The target is a GIY-YIG domain-containing protein from candidate division MSBL1, possibly just one domain of it.

Target sequence: MRGTYTLLIQLSDDIGLKIGSLGEIDFETGAYAYVGSALKNLNKRVERHLREEKNLHWHIDYLLTEAPINEVLYGEGEERKECDIASVLAEKFPSIEGFGASDCQCKSHLFYSKEISVLRKDVTSSYEKVGLQPRTWENG

Starting nanobody, numbered sequentially along the chain: DVQLQESGGGLVQAGGSLRLSCAASGSLVSYRQKGWWRQAPGKEREFVARITRDGDIKLADSVKGRFTISIDSAENTLALQMNRLKPEDTAVYYCFAANYLAYWGQGTQVTVSS

The two are predicted to dock like this:
Amino acid sequence: MRGTYTLLIQLSDDIGLKIGSLGEIDFETGAYAYVGSALKNLNKRVERHLREEKNLHWHIDYLLTEAPINEVLYGEGEERKECDIASVLAEKFPSIEGFGASDCQCKSHLFYSKEISVLRKDVTSSYEKVGLQPRTWENG
Amino acid sequence: DVQLQESGGGLVQAGGSLRLSCAASGSLVSYRQKGWWRQAPGKEREFVARITRDGDIKLADSVKGRFTISIDSAENTLALQMNRLKPEDTAVYYCFAANYLAYWGQGTQVTVSS
């Protein structure tokens, strides 16, 4: 299964983290949406984010050590839609520049809001705008 | 995966105390974070308290000095001692535990009457 996914993440404290090659980044208390795509296997990609990982490779791996995933949204599709979704979200939300975007033209794939419900609503809408049916990932 | 079940909620007068407990199906001490959030009717879920695997404790400003979080590794339970309760503490209280994915309990109602 191919598709695009979004991790809805909740951070309970202001924190500074070293994010791989991006260096030290300050994260505010609130909610974050991380947008990604899986061109081969969406299930395996999402499951990697959900399990504990000792080797930190992606920018998101560093953030997830401190800020747990509250929910995963996804949309199945043959085309890579993560940058299209990121462009829609960039119109409404501040972002962490360069985060998750090392090999694309997007400014960022990590977006912030004080309230997770606001992010969830607009992420859901962004999937629909790019022609995907948003679904909730079932854990366990 | 862990299953969480809250208990100890109820009706209490302002100024009173309650102790919430959260029983877990797997080892709580191994999780990076565990704690409590609450949700009042018509409001966003809000952070209350958490304790990390290393023993670091964070409390929301609104509950500092009144609430205490603790973990009993022998009983495998997480507790929230709530003192000097106020009507604004009325909410459903949810236990959580997380390494990367947060697992939530079903919640327990706390109602503080004036």

All structures and effects described here come from a structural model and remain unverified by measurement.

## Mutant 1: p.Gln33Glu

Judged against the starting nanobody, p.Gln33Glu confers diminished predicted binding. The edit puts a negative charge in the binder's CDR1 with little change in shape. Neither sequence docks convincingly, so no contact explains the loss. The starting sequence remains the working design.

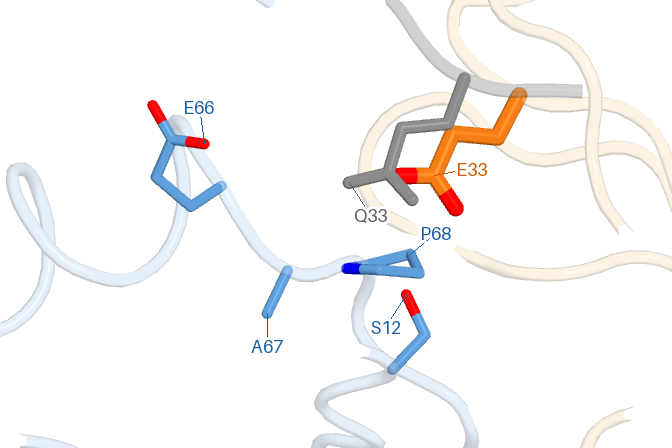
p.Gln33Glu near target Glu66 and Pro68, with the old side chain gray, the new one orange and target residues blue. These views use one predicted model apiece and draw its polar contacts as dashes; the description keeps to bonds found in a majority of the models.

## Mutant 2: p.Ala102Gly

If you make p.Ala102Gly in the binder's CDR3, predicted binding goes down. Glycine removes a methyl group and loosens the backbone. Either could matter, but there is still no reliable docked structure to inspect. Ala102 stays.

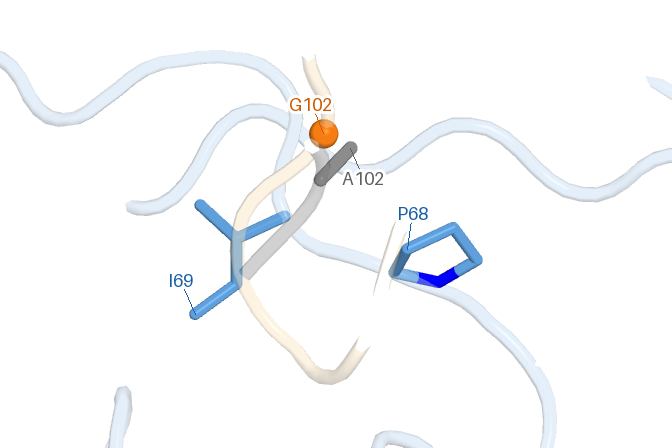
p.Ala102Gly beside target Pro68 and Ile69.

## Mutant 3: p.Tyr100Met

Against the working design, p.Tyr100Met wins on predicted affinity, and a credible binding mode appears. Met100, in CDR3, rests against target Leu50, Arg51, Glu52 and Leu64, while its backbone hydrogen-bonds to the backbone of Ile69, in a target strand.

Methionine is flexible and nonpolar, so it plausibly fits against the leucines more easily than a rigid aromatic ring. The edit is carried forward.

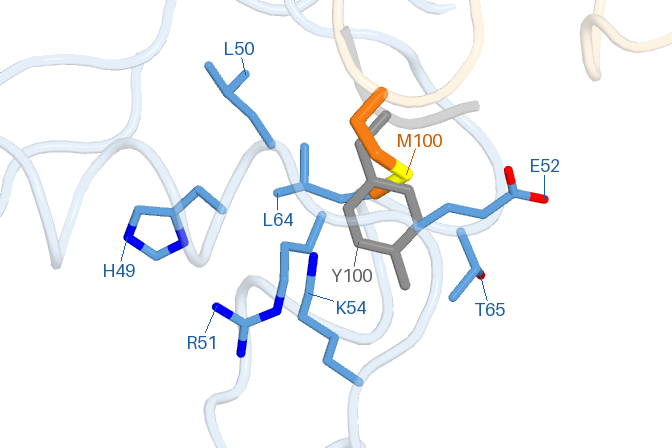
p.Tyr100Met among target Leu50, Arg51, Glu52 and Leu64.

## Mutant 4: p.Leu101Ile

The edit p.Leu101Ile is predicted to be strongly unfavorable for binding. In the working design, CDR3 residue Leu101 lies against target Leu50, Ile69 and Asn139. With isoleucine, the model no longer places the binder reliably.

These side chains are isomers, but isoleucine branches closer to the backbone. The site therefore seems sensitive to shape as well as hydrophobicity. Leu101 stays.

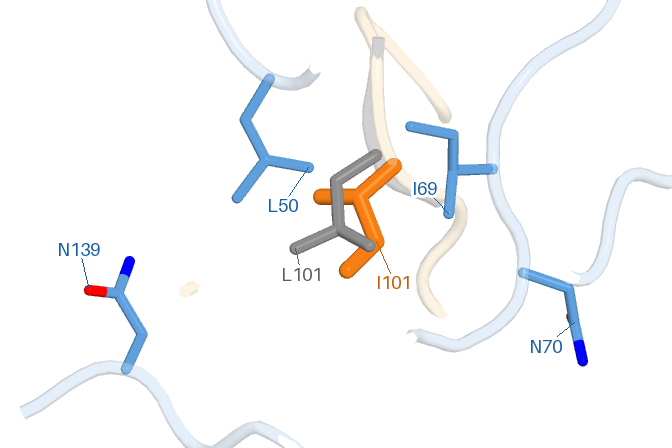
p.Leu101Ile beside target Leu50, Ile69 and Asn139.

## Mutant 5: p.Asn99His

From what the model says, p.Asn99His likely enhances binding. Asn99, in CDR3, only grazes target Glu52 and Pro68, whereas His99 hydrogen-bonds to Glu52. The imidazole probably brings a donor within better reach of that loop's carboxylate.

The gain comes even though binder Trp37 loses touch with target Ser12, and binder Leu101 with target Asn139. His99 joins the working design.

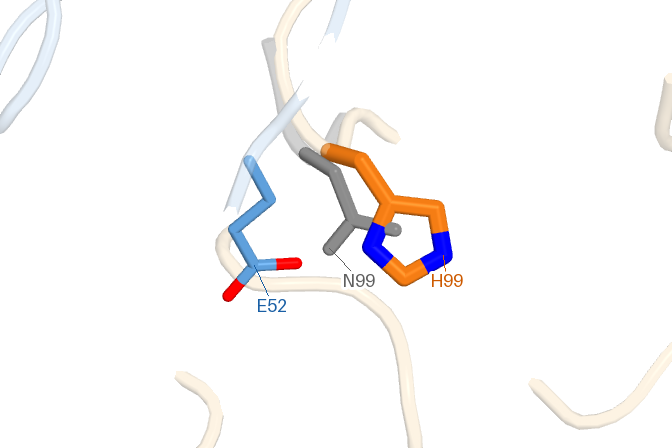
p.Asn99His facing target Glu52.

## Mutant 6: p.His99Gly

For p.His99Gly, the computed outcome is sharply negative for binding. Glycine has no side chain to bond with target Glu52, and the docking becomes uncertain. This supports a role for the histidine's hydrogen bond, although added flexibility in CDR3 may also contribute. His99 is retained.

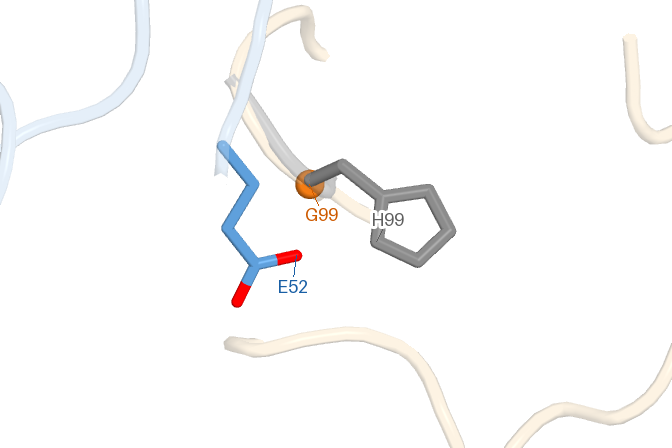
p.His99Gly next to target Glu52.

## Mutant 7: p.Arg32Thr

Judged against the working design, p.Arg32Thr confers greatly diminished predicted binding. Arg32, in CDR1, leans on target Glu52 and Thr65, forms a salt bridge with Glu52, and hydrogen-bonds to the backbone of the helical residues Leu64 and Thr65.

The threonine mutant has no dependable binding mode. Its short, neutral side chain presumably cannot replace arginine's reach and guanidinium donors. Arg32 stays.

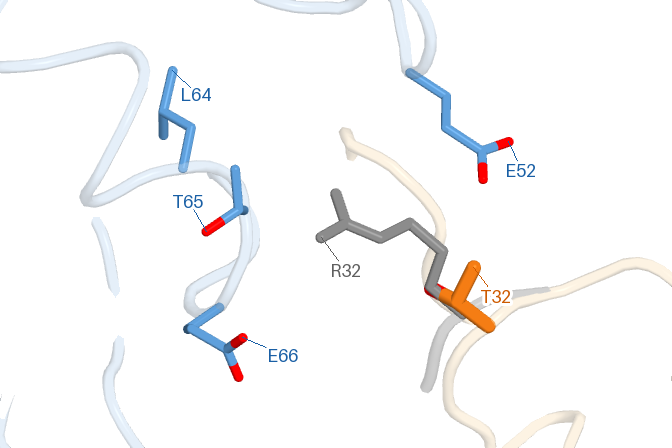
p.Arg32Thr near target Glu52, Leu64 and Thr65.

## Mutant 8: p.Tyr103His

If you make p.Tyr103His, predicted binding stays about the same. Tyr103, at the end of CDR3, hydrogen-bonds to target Asn139, while His103 makes no lasting contact. That bond appears to be worth little, perhaps because water can satisfy Asn139 near the end of the target chain. The working design keeps Tyr103.

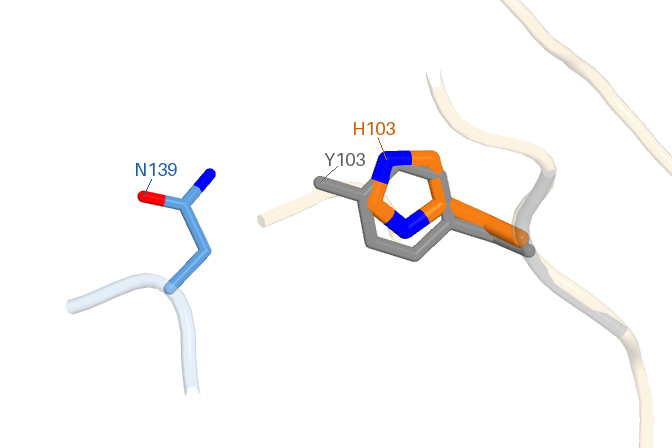
p.Tyr103His near target Asn139.

## Mutant 9: p.Ala102Ile

Against the working design, p.Ala102Ile wins on predicted affinity. Ala102 contributes only a backbone hydrogen bond to target Ile69. Ile102 preserves it and adds packing against target Pro68, Ile69 and Asn70. A beta-branched side chain suits an extended backbone, and the extra bulk likely covers surface that alanine leaves bare.

Elsewhere, binder Leu101 regains target Asn139, and binder Arg32 loses its salt bridge to target Glu52. Ile102 is carried forward.

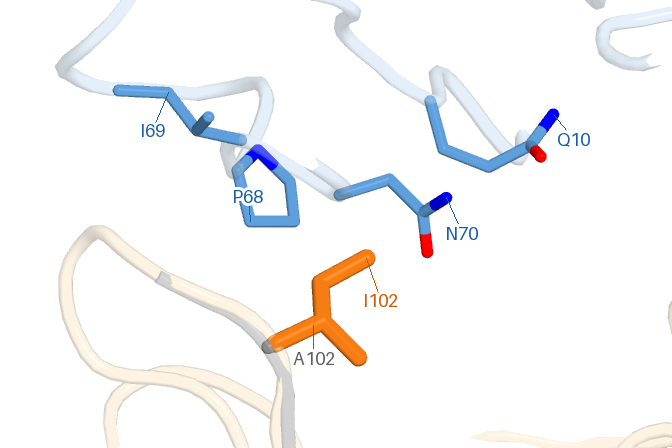
p.Ala102Ile alongside target Pro68, Ile69 and Asn70.

## Mutant 10: p.Leu101Lys/p.Ile102Asp

The pair p.Leu101Lys/p.Ile102Asp is predicted to be highly unfavorable for binding. Binder Leu101 and Ile102 together cover target Leu50, Pro68, Ile69, Asn70 and Asn139. With both replaced, no trustworthy complex emerges.

Burying charged groups against this partly nonpolar patch would be costly, which is a likely explanation. We cannot divide the loss between the edits, and neither is kept.

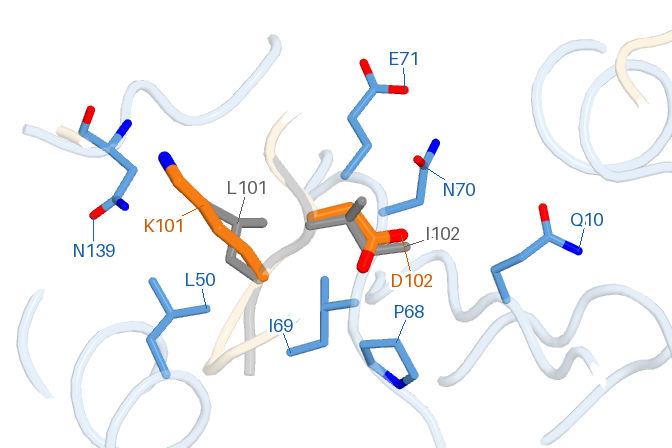
p.Leu101Lys/p.Ile102Asp laid onto the earlier design's pose, near target Leu50, Pro68, Ile69 and Asn70.

## Mutant 11: p.Ser30Asp/p.Asp56Thr

From what the model says, p.Ser30Asp/p.Asp56Thr likely enhances binding. The binder gains a negative charge in CDR1 and loses one in CDR2. Neither position touches the target consistently, before or after, so the contacts do not explain the gain. Both edits enter the working design, with their separate effects unknown.

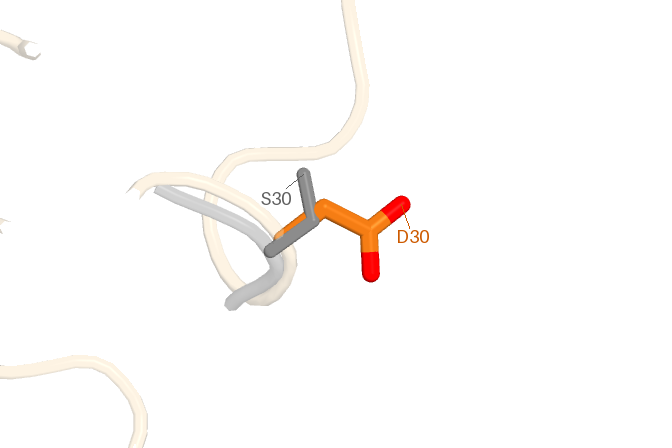
p.Ser30Asp, with no target residue close enough to be drawn.

## Mutant 12: p.Arg53Gly/p.Leu101Asn

For p.Arg53Gly/p.Leu101Asn, the computed outcome is strongly negative for binding. Glycine removes the CDR2 arginine that forms a salt bridge with target Glu52. Asparagine puts a polar amide where leucine meets target Leu50, Ile69 and Asn139.

The mutant does not settle into a clear position, and either edit could be responsible. Both are discarded.

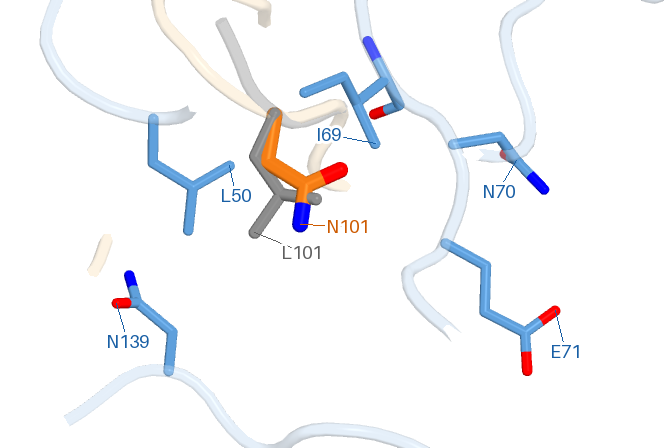
p.Leu101Asn laid onto the earlier design's pose, near target Leu50, Ile69 and Asn139.

## Mutant 13: p.Leu101Ile

Judged against the present working design, p.Leu101Ile again confers diminished predicted binding. This time the binder stays docked: Ile101 touches target Leu50 and Ile69 but misses Asn139, which leucine reaches.

The penalty is milder than in mutant 4, perhaps because the edits adopted since then help hold the complex together. Leucine still appears to fit better, and it stays.

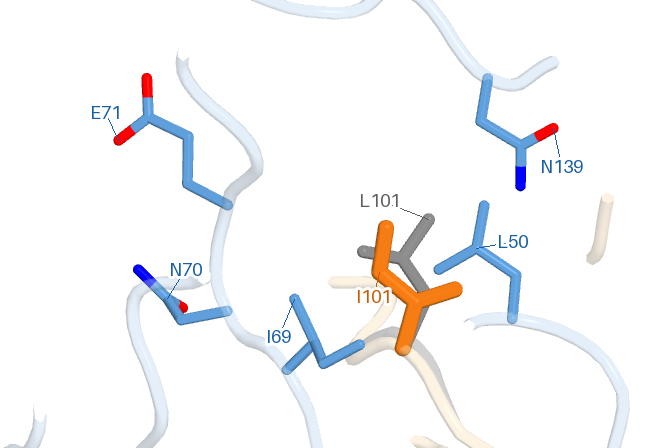
p.Leu101Ile near target Leu50, Ile69 and Asn139.

## Mutant 14: p.Arg32Asp

If you make p.Arg32Asp, predicted binding goes far down. Although binder Arg32 no longer forms its salt bridge, it still packs against target Glu52 and Thr65 and hydrogen-bonds to the backbone of Leu64 and Thr65.

With aspartate, the model finds no convincing placement. A short carboxylate cannot donate those bonds, and it may also be repelled by Glu52. Arg32 is retained.

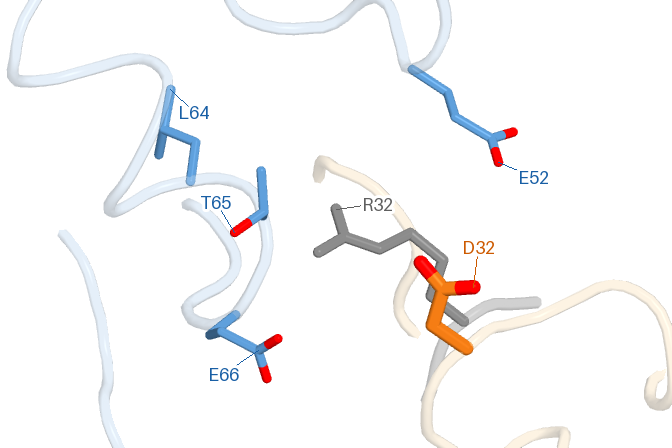
p.Arg32Asp near target Glu52, Leu64 and Thr65.

## Mutant 15: p.Arg32Leu/p.Tyr103Ile

Against the working design, p.Arg32Leu/p.Tyr103Ile loses on predicted affinity. Binder Leu32 still touches target Glu52, but the packing against Thr65 and the bonds to the target backbone are gone. Binder Ile103 gives up the hydrogen bond to target Asn139.

Since losing that bond matters little in mutant 8, position 32 is the likelier cause, though this pair cannot prove it. Neither edit is kept.

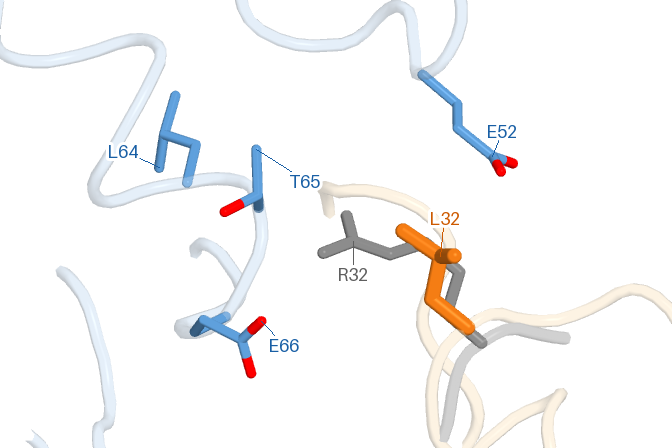
p.Arg32Leu near target Glu52, Leu64 and Thr65.

## Mutant 16: p.Met100Phe

The edit p.Met100Phe is predicted to be unfavorable for binding. Binder Phe100 keeps methionine's contacts with target Leu50, Arg51, Glu52, Leu64 and Ile69, and also reaches Lys54. However, binder Arg32 loses its hydrogen bond to the backbone of target Leu64.

The rigid ring may disturb the neighboring fit, consistent with tyrosine also faring worse than methionine. Met100 stays.

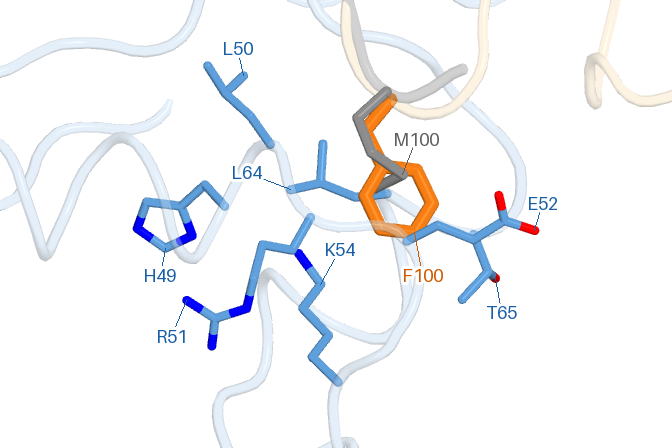
p.Met100Phe among target Leu50, Arg51, Glu52, Lys54 and Leu64.

## Mutant 17: p.Leu101Phe

From what the model says, p.Leu101Phe likely diminishes binding. Binder Phe101 touches target Leu50, Ile69 and Asn139, as leucine does, and adds Asn70. The contacts alone do not account for the loss, though a flat ring may fit this surface less snugly. Leu101 stays.

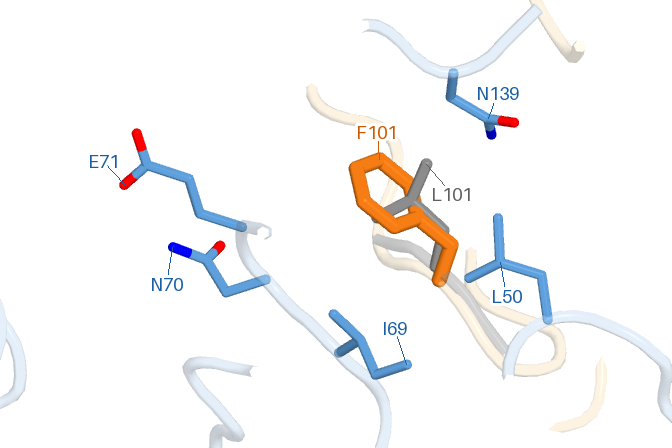
p.Leu101Phe beside target Leu50, Ile69, Asn70 and Asn139.

## What the target favors

The best design is mutant 11, carrying p.Ser30Asp/p.Asp56Thr/p.Asn99His/p.Tyr100Met/p.Ala102Ile. It is predicted to bind far better than the starting nanobody, with moderate confidence in the modelled interface.

Final sequence: DVQLQESGGGLVQAGGSLRLSCAASGSLVDYRQKGWWRQAPGKEREFVARITRDGTIKLADSVKGRFTISIDSAENTLALQMNRLKPEDTAVYYCFAAHMLIYWGQGTQVTVSS

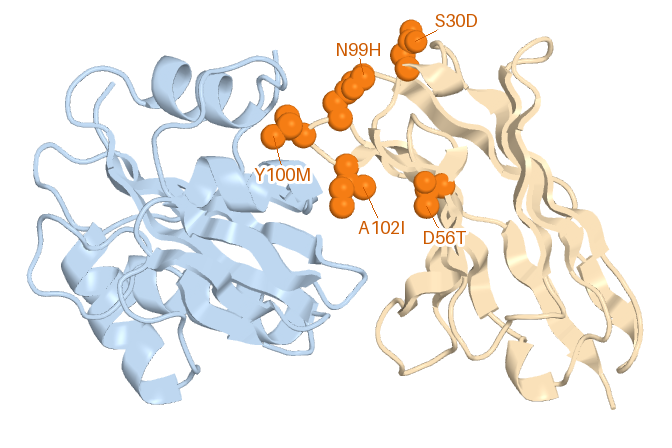
The final complex, with the target pale blue, the binder pale orange and the side chains that differ from the start as orange spheres.

The predictions favor a nonpolar CDR3 stretch whose backbone pairs with target Ile69. This means flexible methionine at binder position 100 against target Leu50 and Leu64, leucine at 101 against Leu50 and Ile69, and beta-branched isoleucine at 102 over Pro68 to Asn70.

Beside this core, they favor hydrogen-bond donors. Binder Arg32 reaches the backbone of target Leu64 and Thr65, and binder His99 engages target Glu52. Binder Arg53 also pairs with Glu52, although it is never tested alone. The side chain at binder position 103 seems less important. Other modelled contacts, such as binder Lys58 with target Asp13 and framework Trp104 with target Asn70, are untested.

The predictions argue against aromatic rings at binder positions 100 and 101, isoleucine at 101, glycine at 99 or 102, and short or acidic replacements for Arg32. Polar or charged residues at 101 and 102 also look risky, though they appear only in paired edits. At this site, the model appears to reward a well-fitting side chain over one that simply touches more of the target.